Student: The target is a bacterial secondary thiamine-phosphate synthase enzyme: MQTLKVVRKTLTLLSEKRTELHDITRQIRDVVLSADVKEGILLVNSLHTTVALFVNEFQAALLEDLKTLLDRLVKERNGYRHDDPRYSDCERGNAHAHLRAALLGRSVAVGISGGDLSLGRFQSIILAELDGPRQRTIDVQIVGV

The starting minibinder has 63 residues: SRVYRGRDGDNPYTIYLSKRPERVSAIFIADGETEPIMAVLRRIFDAAVVERDAENAAAEANQ

Modelled complex:
């Protein structure tokens, strides 16, 4: 008889630089293995508006292209109202980090089949720190049998 | 990268440390956040930064 499990874990990251891209697939895979869930759903959520989660290839050249793209689309300084005390009480000057996170996404859902993550060969779960250095918290939740 | 496993009471945890010449990062996974686990993570991270800086300095001296 299969018993439905709900497993919750916290992933905490200490970042050193303003922008850091991390492949967290191994860490998440280890959570799935320890939960002993064979069939189900994994949900990973960022609890920070300036930390993004998405799936893509974790490859050095592509990651540099991503940073270049983000800088072109959302320049660090561009007269943002969020950074202007006439319109916002936020004083971090980090509108670009909020906007970049919004473009990249906040959460990742991945199926679990055969006790492993349903990811393609070149798919990694990527965490983007966009306003570091900071301590960051990510929720990991697994539901399945 | 290095993996540290431990327990805070009945709460097992795993810390993943990635140390590179250009940066140090640390990730821990546990059932929720607790102060004792965060203290361990901070100590490991800080020690790794010191070690990284010493390694970089030694590499420059050995040019």
């Amino acid at each position: 008889m299969q018993t439905l499990k709900v497993v919750r874990k916290t992933l905490t990251l200490l970042s050193e630089k303003r922008t850091e891209l991390h492949d967290i697939t191994r860490q998440i895979r280890d959570v799935v293995l320890s939960a002993d869930v064979k069939e189900g759903i994994l949900l990973v959520n960022s609890l920070h508006t300036t930390v993004a989660l998405f799936v893509n290839e974790f490859q050095a050249a592509l990651l540099e292209d991503l940073k270049t793209l983000l800088d072109r689309l959302v320049k660090e300084r561009n007269g943002y109202r969020h950074d202007d005390p006439r319109y916002s009480d936020c004083e971090r000057g980090n509108a670009h980090a909020h906007l970049r996170a919004a473009l990249l996404g906040r959460s990742v859902a991945v199926g679990i089949s055969g006790g492993d993550l349903s990811l393609g060969r070149f798919q990694s779960i990527i965490l983007a720190e966009l306003d570091g250095p900071r301590q960051r918290t990510i929720d990991v939740q697994i539901v399945g049998v | 990268s290095r993996v540290y496993r431990g327990r805070d009471g009945d709460n097992p945890y795993t810390i993943y440390l990635s140390k590179r010449p250009e940066r140090v990062s640390a990730i821990f996974i546990a059932d929720g956040e607790t102060e004792p686990i965060m203290a361990v993570l901070r100590r490991i991270f800080d020690a790794a930064v010191v070690e990284r800086d010493a390694e970089n300095a030694a590499a420059e001296a050995n040019q």

How does it sit?

Tutor: All structures and binding effects here are computed, and none has been measured. The binder's third strand pairs with a target strand, its A26, F28 and A30 making backbone hydrogen bonds to target L14, T12 and T10. Binder I27 and I29 rest against target L11 and Q27, while the binder's helix covers target L14 with L41, R42 and F45.

Student: What does R42->H do in that helix?

Tutor: It is predicted to improve binding and is carried forward. Like arginine, histidine lies against target L14 and hydrogen bonds to Q135. A compact ring may be cheaper to hold still than a flexible chain, but the contacts don't clearly explain the gain.

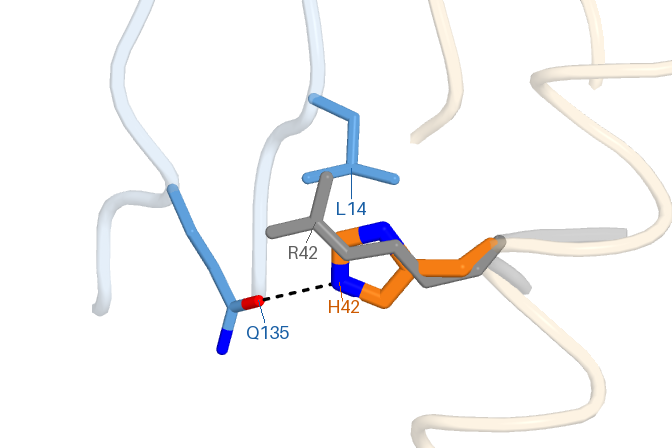
R42->H beside target L14 and Q135, with the old side chain gray, the new one orange and target residues blue. Only one of the repeated predictions is pictured each time, with dashes for its possible hydrogen bonds; the text counts only contacts that most of the models share.

Student: And G32->E, in the loop after the third strand?

Tutor: Predicted affinity falls sharply. Glycine only grazes target T10, and the mutant has no reliable bound position. In these surroundings, the loop may struggle to accommodate a larger, charged residue.

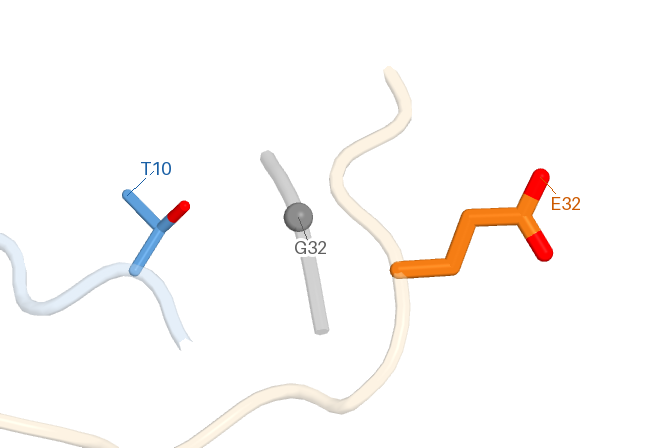
G32->E near target T10.

Student: What about A26->P/H42->Q?

Tutor: The pair is computed to be highly unfavorable, with no dependable placement. Proline lacks the amide hydrogen used in strand pairing, so it could break the binder's backbone link to target L14. Histidine's contacts with target L14 and Q135 are also at stake, so neither mutation can be blamed alone.

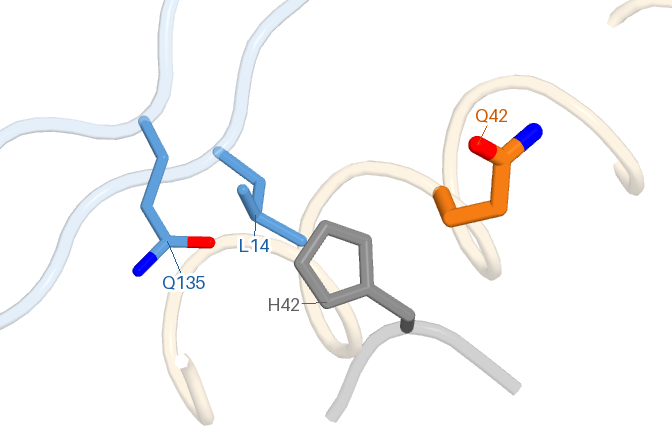
H42->Q laid onto the earlier design's pose, with target L14 and Q135.

Student: How does Y16->W/V24->I fare?

Tutor: It is predicted to be neutral and isn't kept. On the second strand, tryptophan still meets target Q27 but trades tyrosine's hydrogen bond to target D30 for packing, while binder R5 gains a salt bridge to D30. On the third strand, isoleucine preserves valine's packing and backbone bond with target E16.

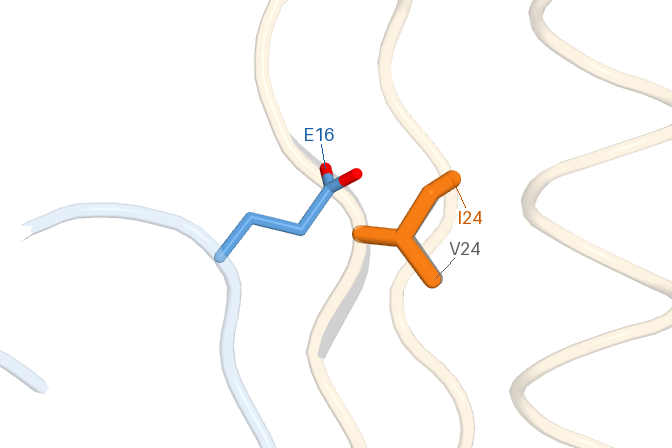
V24->I beside target E16.

Student: And V24->I/I27->F?

Tutor: This mutant is far inferior by the score. Phenylalanine retains target L11 and Q27 and also reaches L13, H22 and I24, but the binder loses packing against target E16, S15, T10 and T12. Since V24->I was tolerated in the previous pair, I suspect the bulky ring unsettles the fit, though it isn't tested alone.

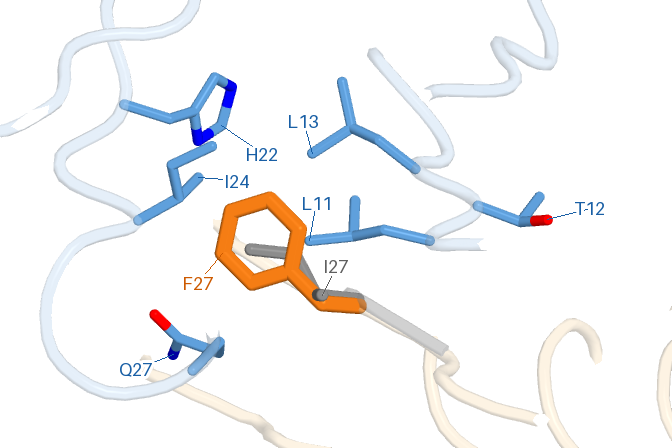
I27->F among target L11, T12, L13, H22, I24 and Q27.

Student: What happens with F28->N/F45->Q?

Tutor: Together they are predicted to impair binding severely, and no credible complex emerges. Binder F28 lay against target T12, and F45 against L14 and S15. Polar amides probably cover those surfaces poorly, but this mutant can't separate their effects.

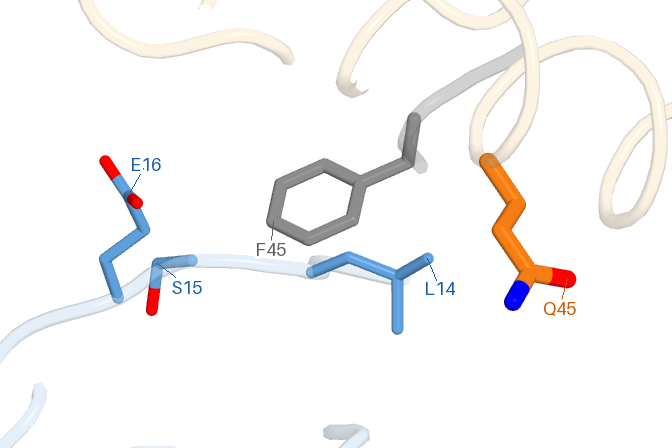
F45->Q laid onto the earlier design's pose, with target L14, S15 and E16.

Student: What about F45->Y alone?

Tutor: It is predicted to be strongly deleterious. Phenylalanine covers target L14 and S15, whereas the tyrosine mutant can't be placed with confidence. The added hydroxyl may crowd the site or be buried without a partner.

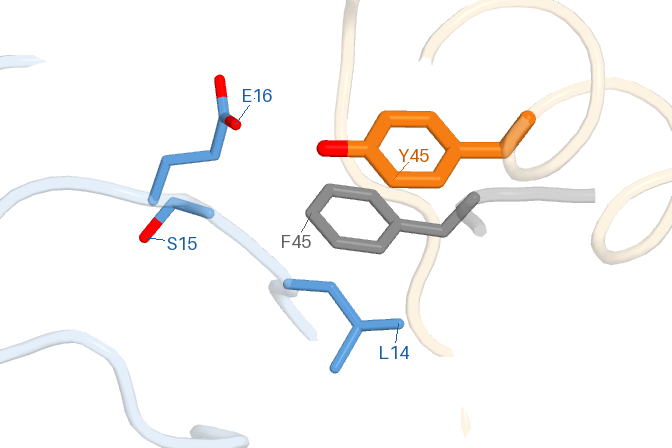
F45->Y laid onto the earlier design's pose, near target L14, S15 and E16.

Student: And E33->L, in the loop?

Tutor: Predicted affinity is about unchanged, so glutamate stays. Leucine keeps the packing on target T10 but gives up hydrogen bonds to T12 and T137. Those bonds may add little, as often happens when water competes for them.

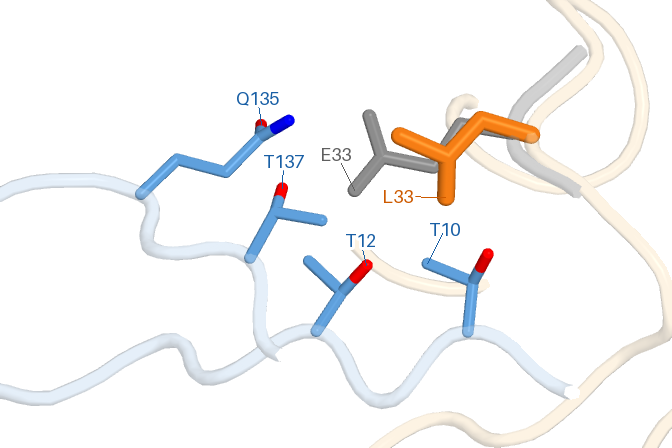
E33->L with target T10, T12, Q135 and T137.

Student: What does F28->V do?

Tutor: Predicted affinity rises, making this the best design so far. Valine keeps both the backbone pairing and the packing with target T12. Binder I27 gains contact with target L13, R23 with H22 and D31 with K9, while E33 loses its contacts. Beta-branched valine suits strands and may help this one settle.

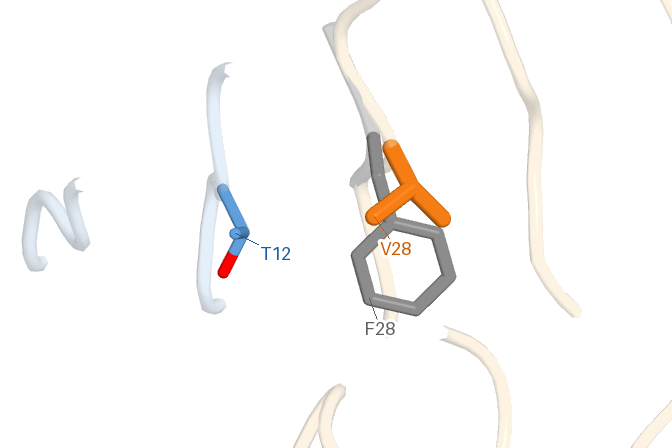
F28->V against target T12.

Student: What about G32->E/L41->A on that design?

Tutor: The combination is computed to be favorable, and both mutations are kept. Binder position 32 loses a backbone hydrogen bond to target T10, but A30 and E33 gain such bonds. In the helix, alanine largely withdraws from target L14, which binder A26 now contacts. G32->E alone was strongly unfavorable earlier, so the smaller residues at 28 or 41 may let the loop adjust. Neither new mutation can take sole credit.

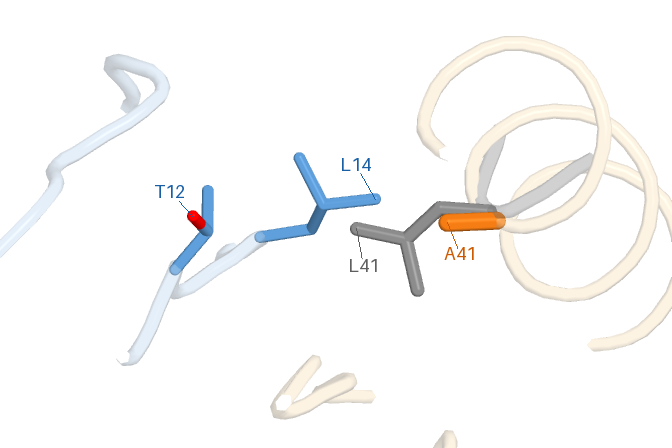
L41->A near target T12 and L14.

Student: And Y16->S?

Tutor: It is level by the score with the best design so far. Tyrosine leans on target R26 and Q27 and hydrogen bonds to D30, whereas serine hardly reaches that helix. Those contacts appear dispensable.

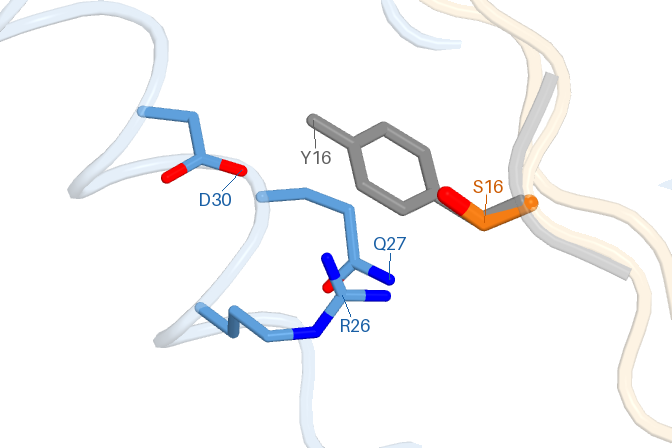
Y16->S facing target R26, Q27 and D30.

Student: How about F45->V?

Tutor: This is predicted to be neutral. Valine loses target S15 but still contacts L14, suggesting that a smaller nonpolar side chain is enough here.

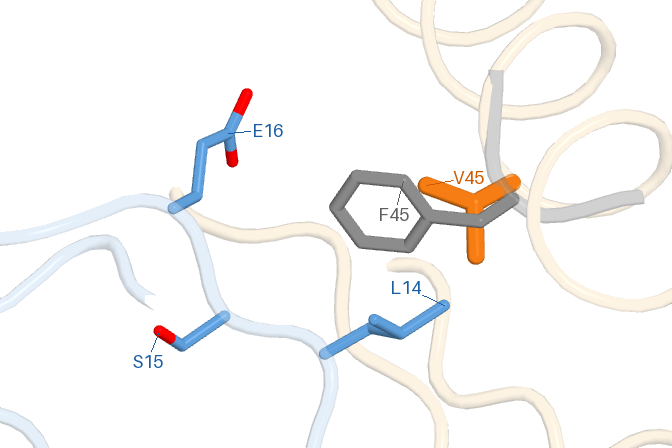
F45->V beside target L14, S15 and E16.

Student: And R23->G/A26->L, both on the third strand?

Tutor: Predicted affinity hardly moves. Glycine gives up arginine's packing on target E20 and its hydrogen bond to the L21 backbone. Leucine maintains alanine's pairing and packing with target L14. The backbone bonds that binder A30 and E33 had gained to target T10 disappear, with no evident net cost.

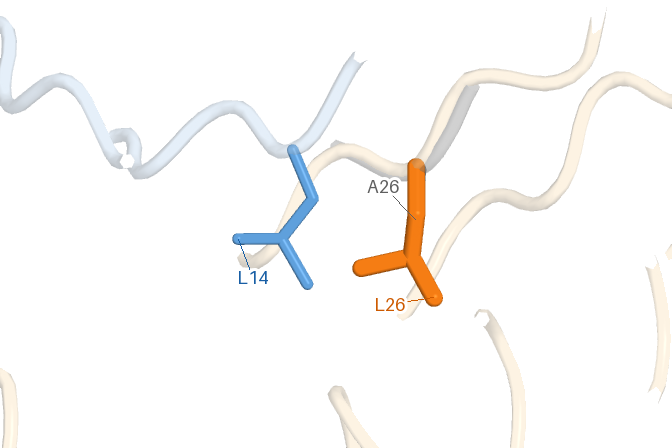
A26->L, from the double mutant, beside target L14.

Student: What does D31->E do in the loop?

Tutor: It is computed to make little difference. Aspartate forms a salt bridge with target K9, while the longer glutamate only brushes R8, K9 and T10. That bridge seems to contribute little.

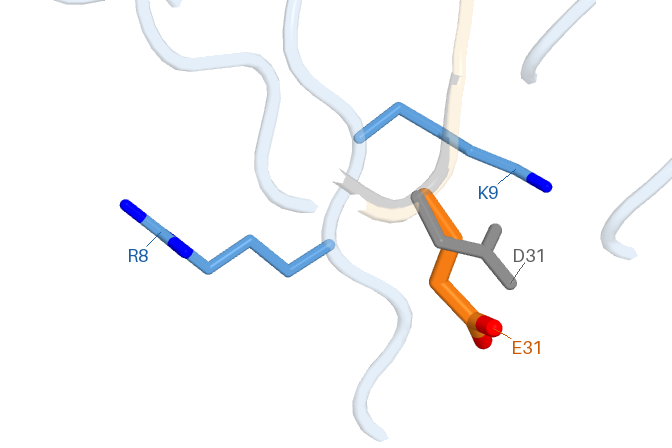
D31->E near target R8 and K9.

Student: And A26->L by itself?

Tutor: It too is predicted to be neutral. Leucine again preserves pairing and packing with target L14, so there appears to be room for it. This also suggests that R23->G cost little in the pair.

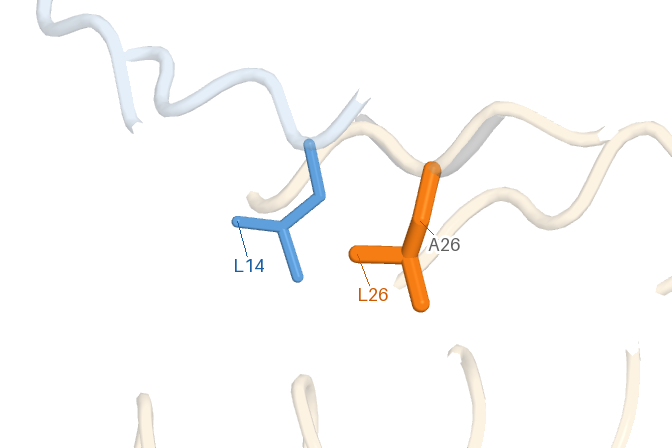
A26->L alone, beside target L14.

Student: What about V28->N?

Tutor: Predicted affinity drops steeply. Valine pairs with target T12, but the asparagine mutant has no trustworthy pose. Asparagine is more polar and less suited to strands than valine or phenylalanine, so it may destabilize the pairing. That could also account for the result of F28->N/F45->Q.

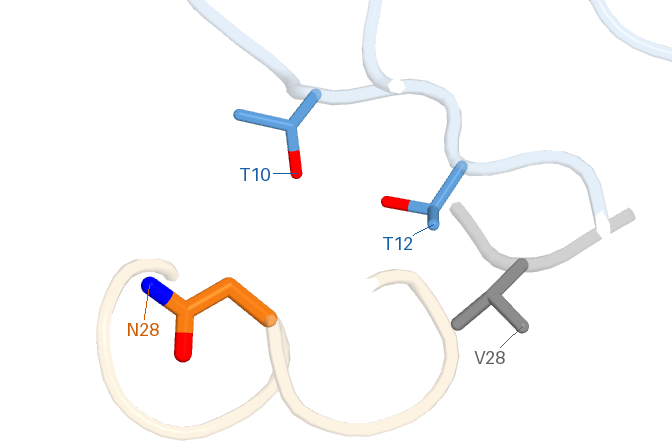
V28->N laid onto the earlier design's pose, with target T10 and T12.

Student: And Y16->V?

Tutor: By the score, it is roughly equivalent. Valine only skims target Q27 and loses tyrosine's contacts with R26 and D30. As with serine, the modelled binding seems not to depend on them.

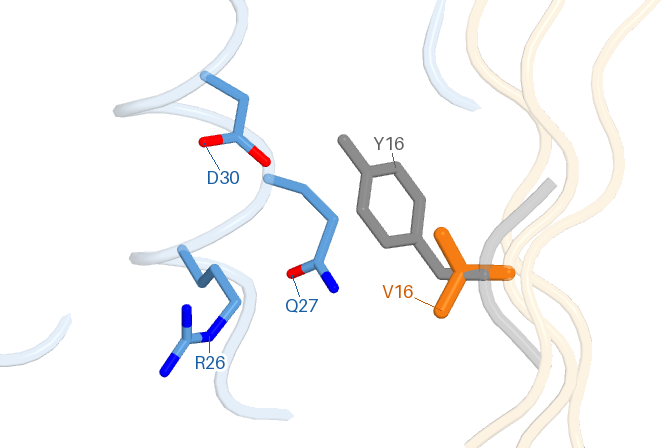
Y16->V facing target R26, Q27 and D30.

Student: Which design is best overall?

Tutor: The one carrying F28->V/G32->E/L41->A/R42->H, which is far superior to the start by the score and has a confidently predicted interface: SRVYRGRDGDNPYTIYLSKRPERVSAIVIADEETEPIMAVAHRIFDAAVVERDAENAAAEANQ

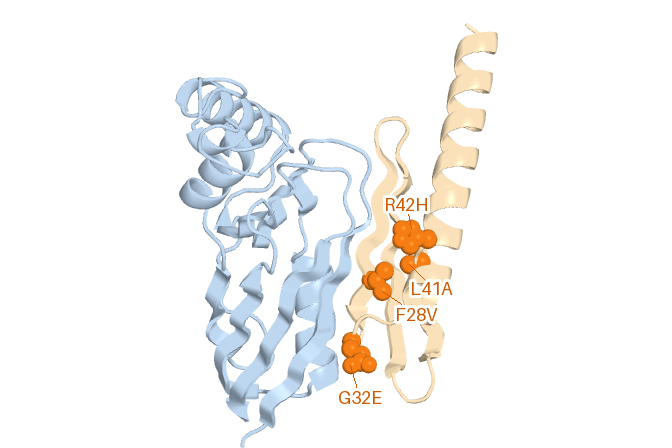
The final complex, with the target pale blue, the binder pale orange and side chains that differ from the start as orange spheres.

Student: So what does this target want from a binder?

Tutor: The predictions favor a strand that pairs with target L14, T12 and T10 through binder positions 26, 28 and 30. Alanine or leucine serves at 26, and valine is preferred to phenylalanine at 28. Isoleucines at 27 and 29 cover target L11 and Q27, though 29 is never varied. Over target L14, the favored helix has histidine at 42 and nonpolar phenylalanine or valine at 45. Glutamate at 32 is favored only in the design that also has A41 and V28. Binder positions 16, 23, 31 and 33 look permissive despite their polar contacts.

The predictions argue against asparagine at 28 and tyrosine at 45. Proline at 26 and phenylalanine at 27 are also suspect, although each appears only alongside another mutation.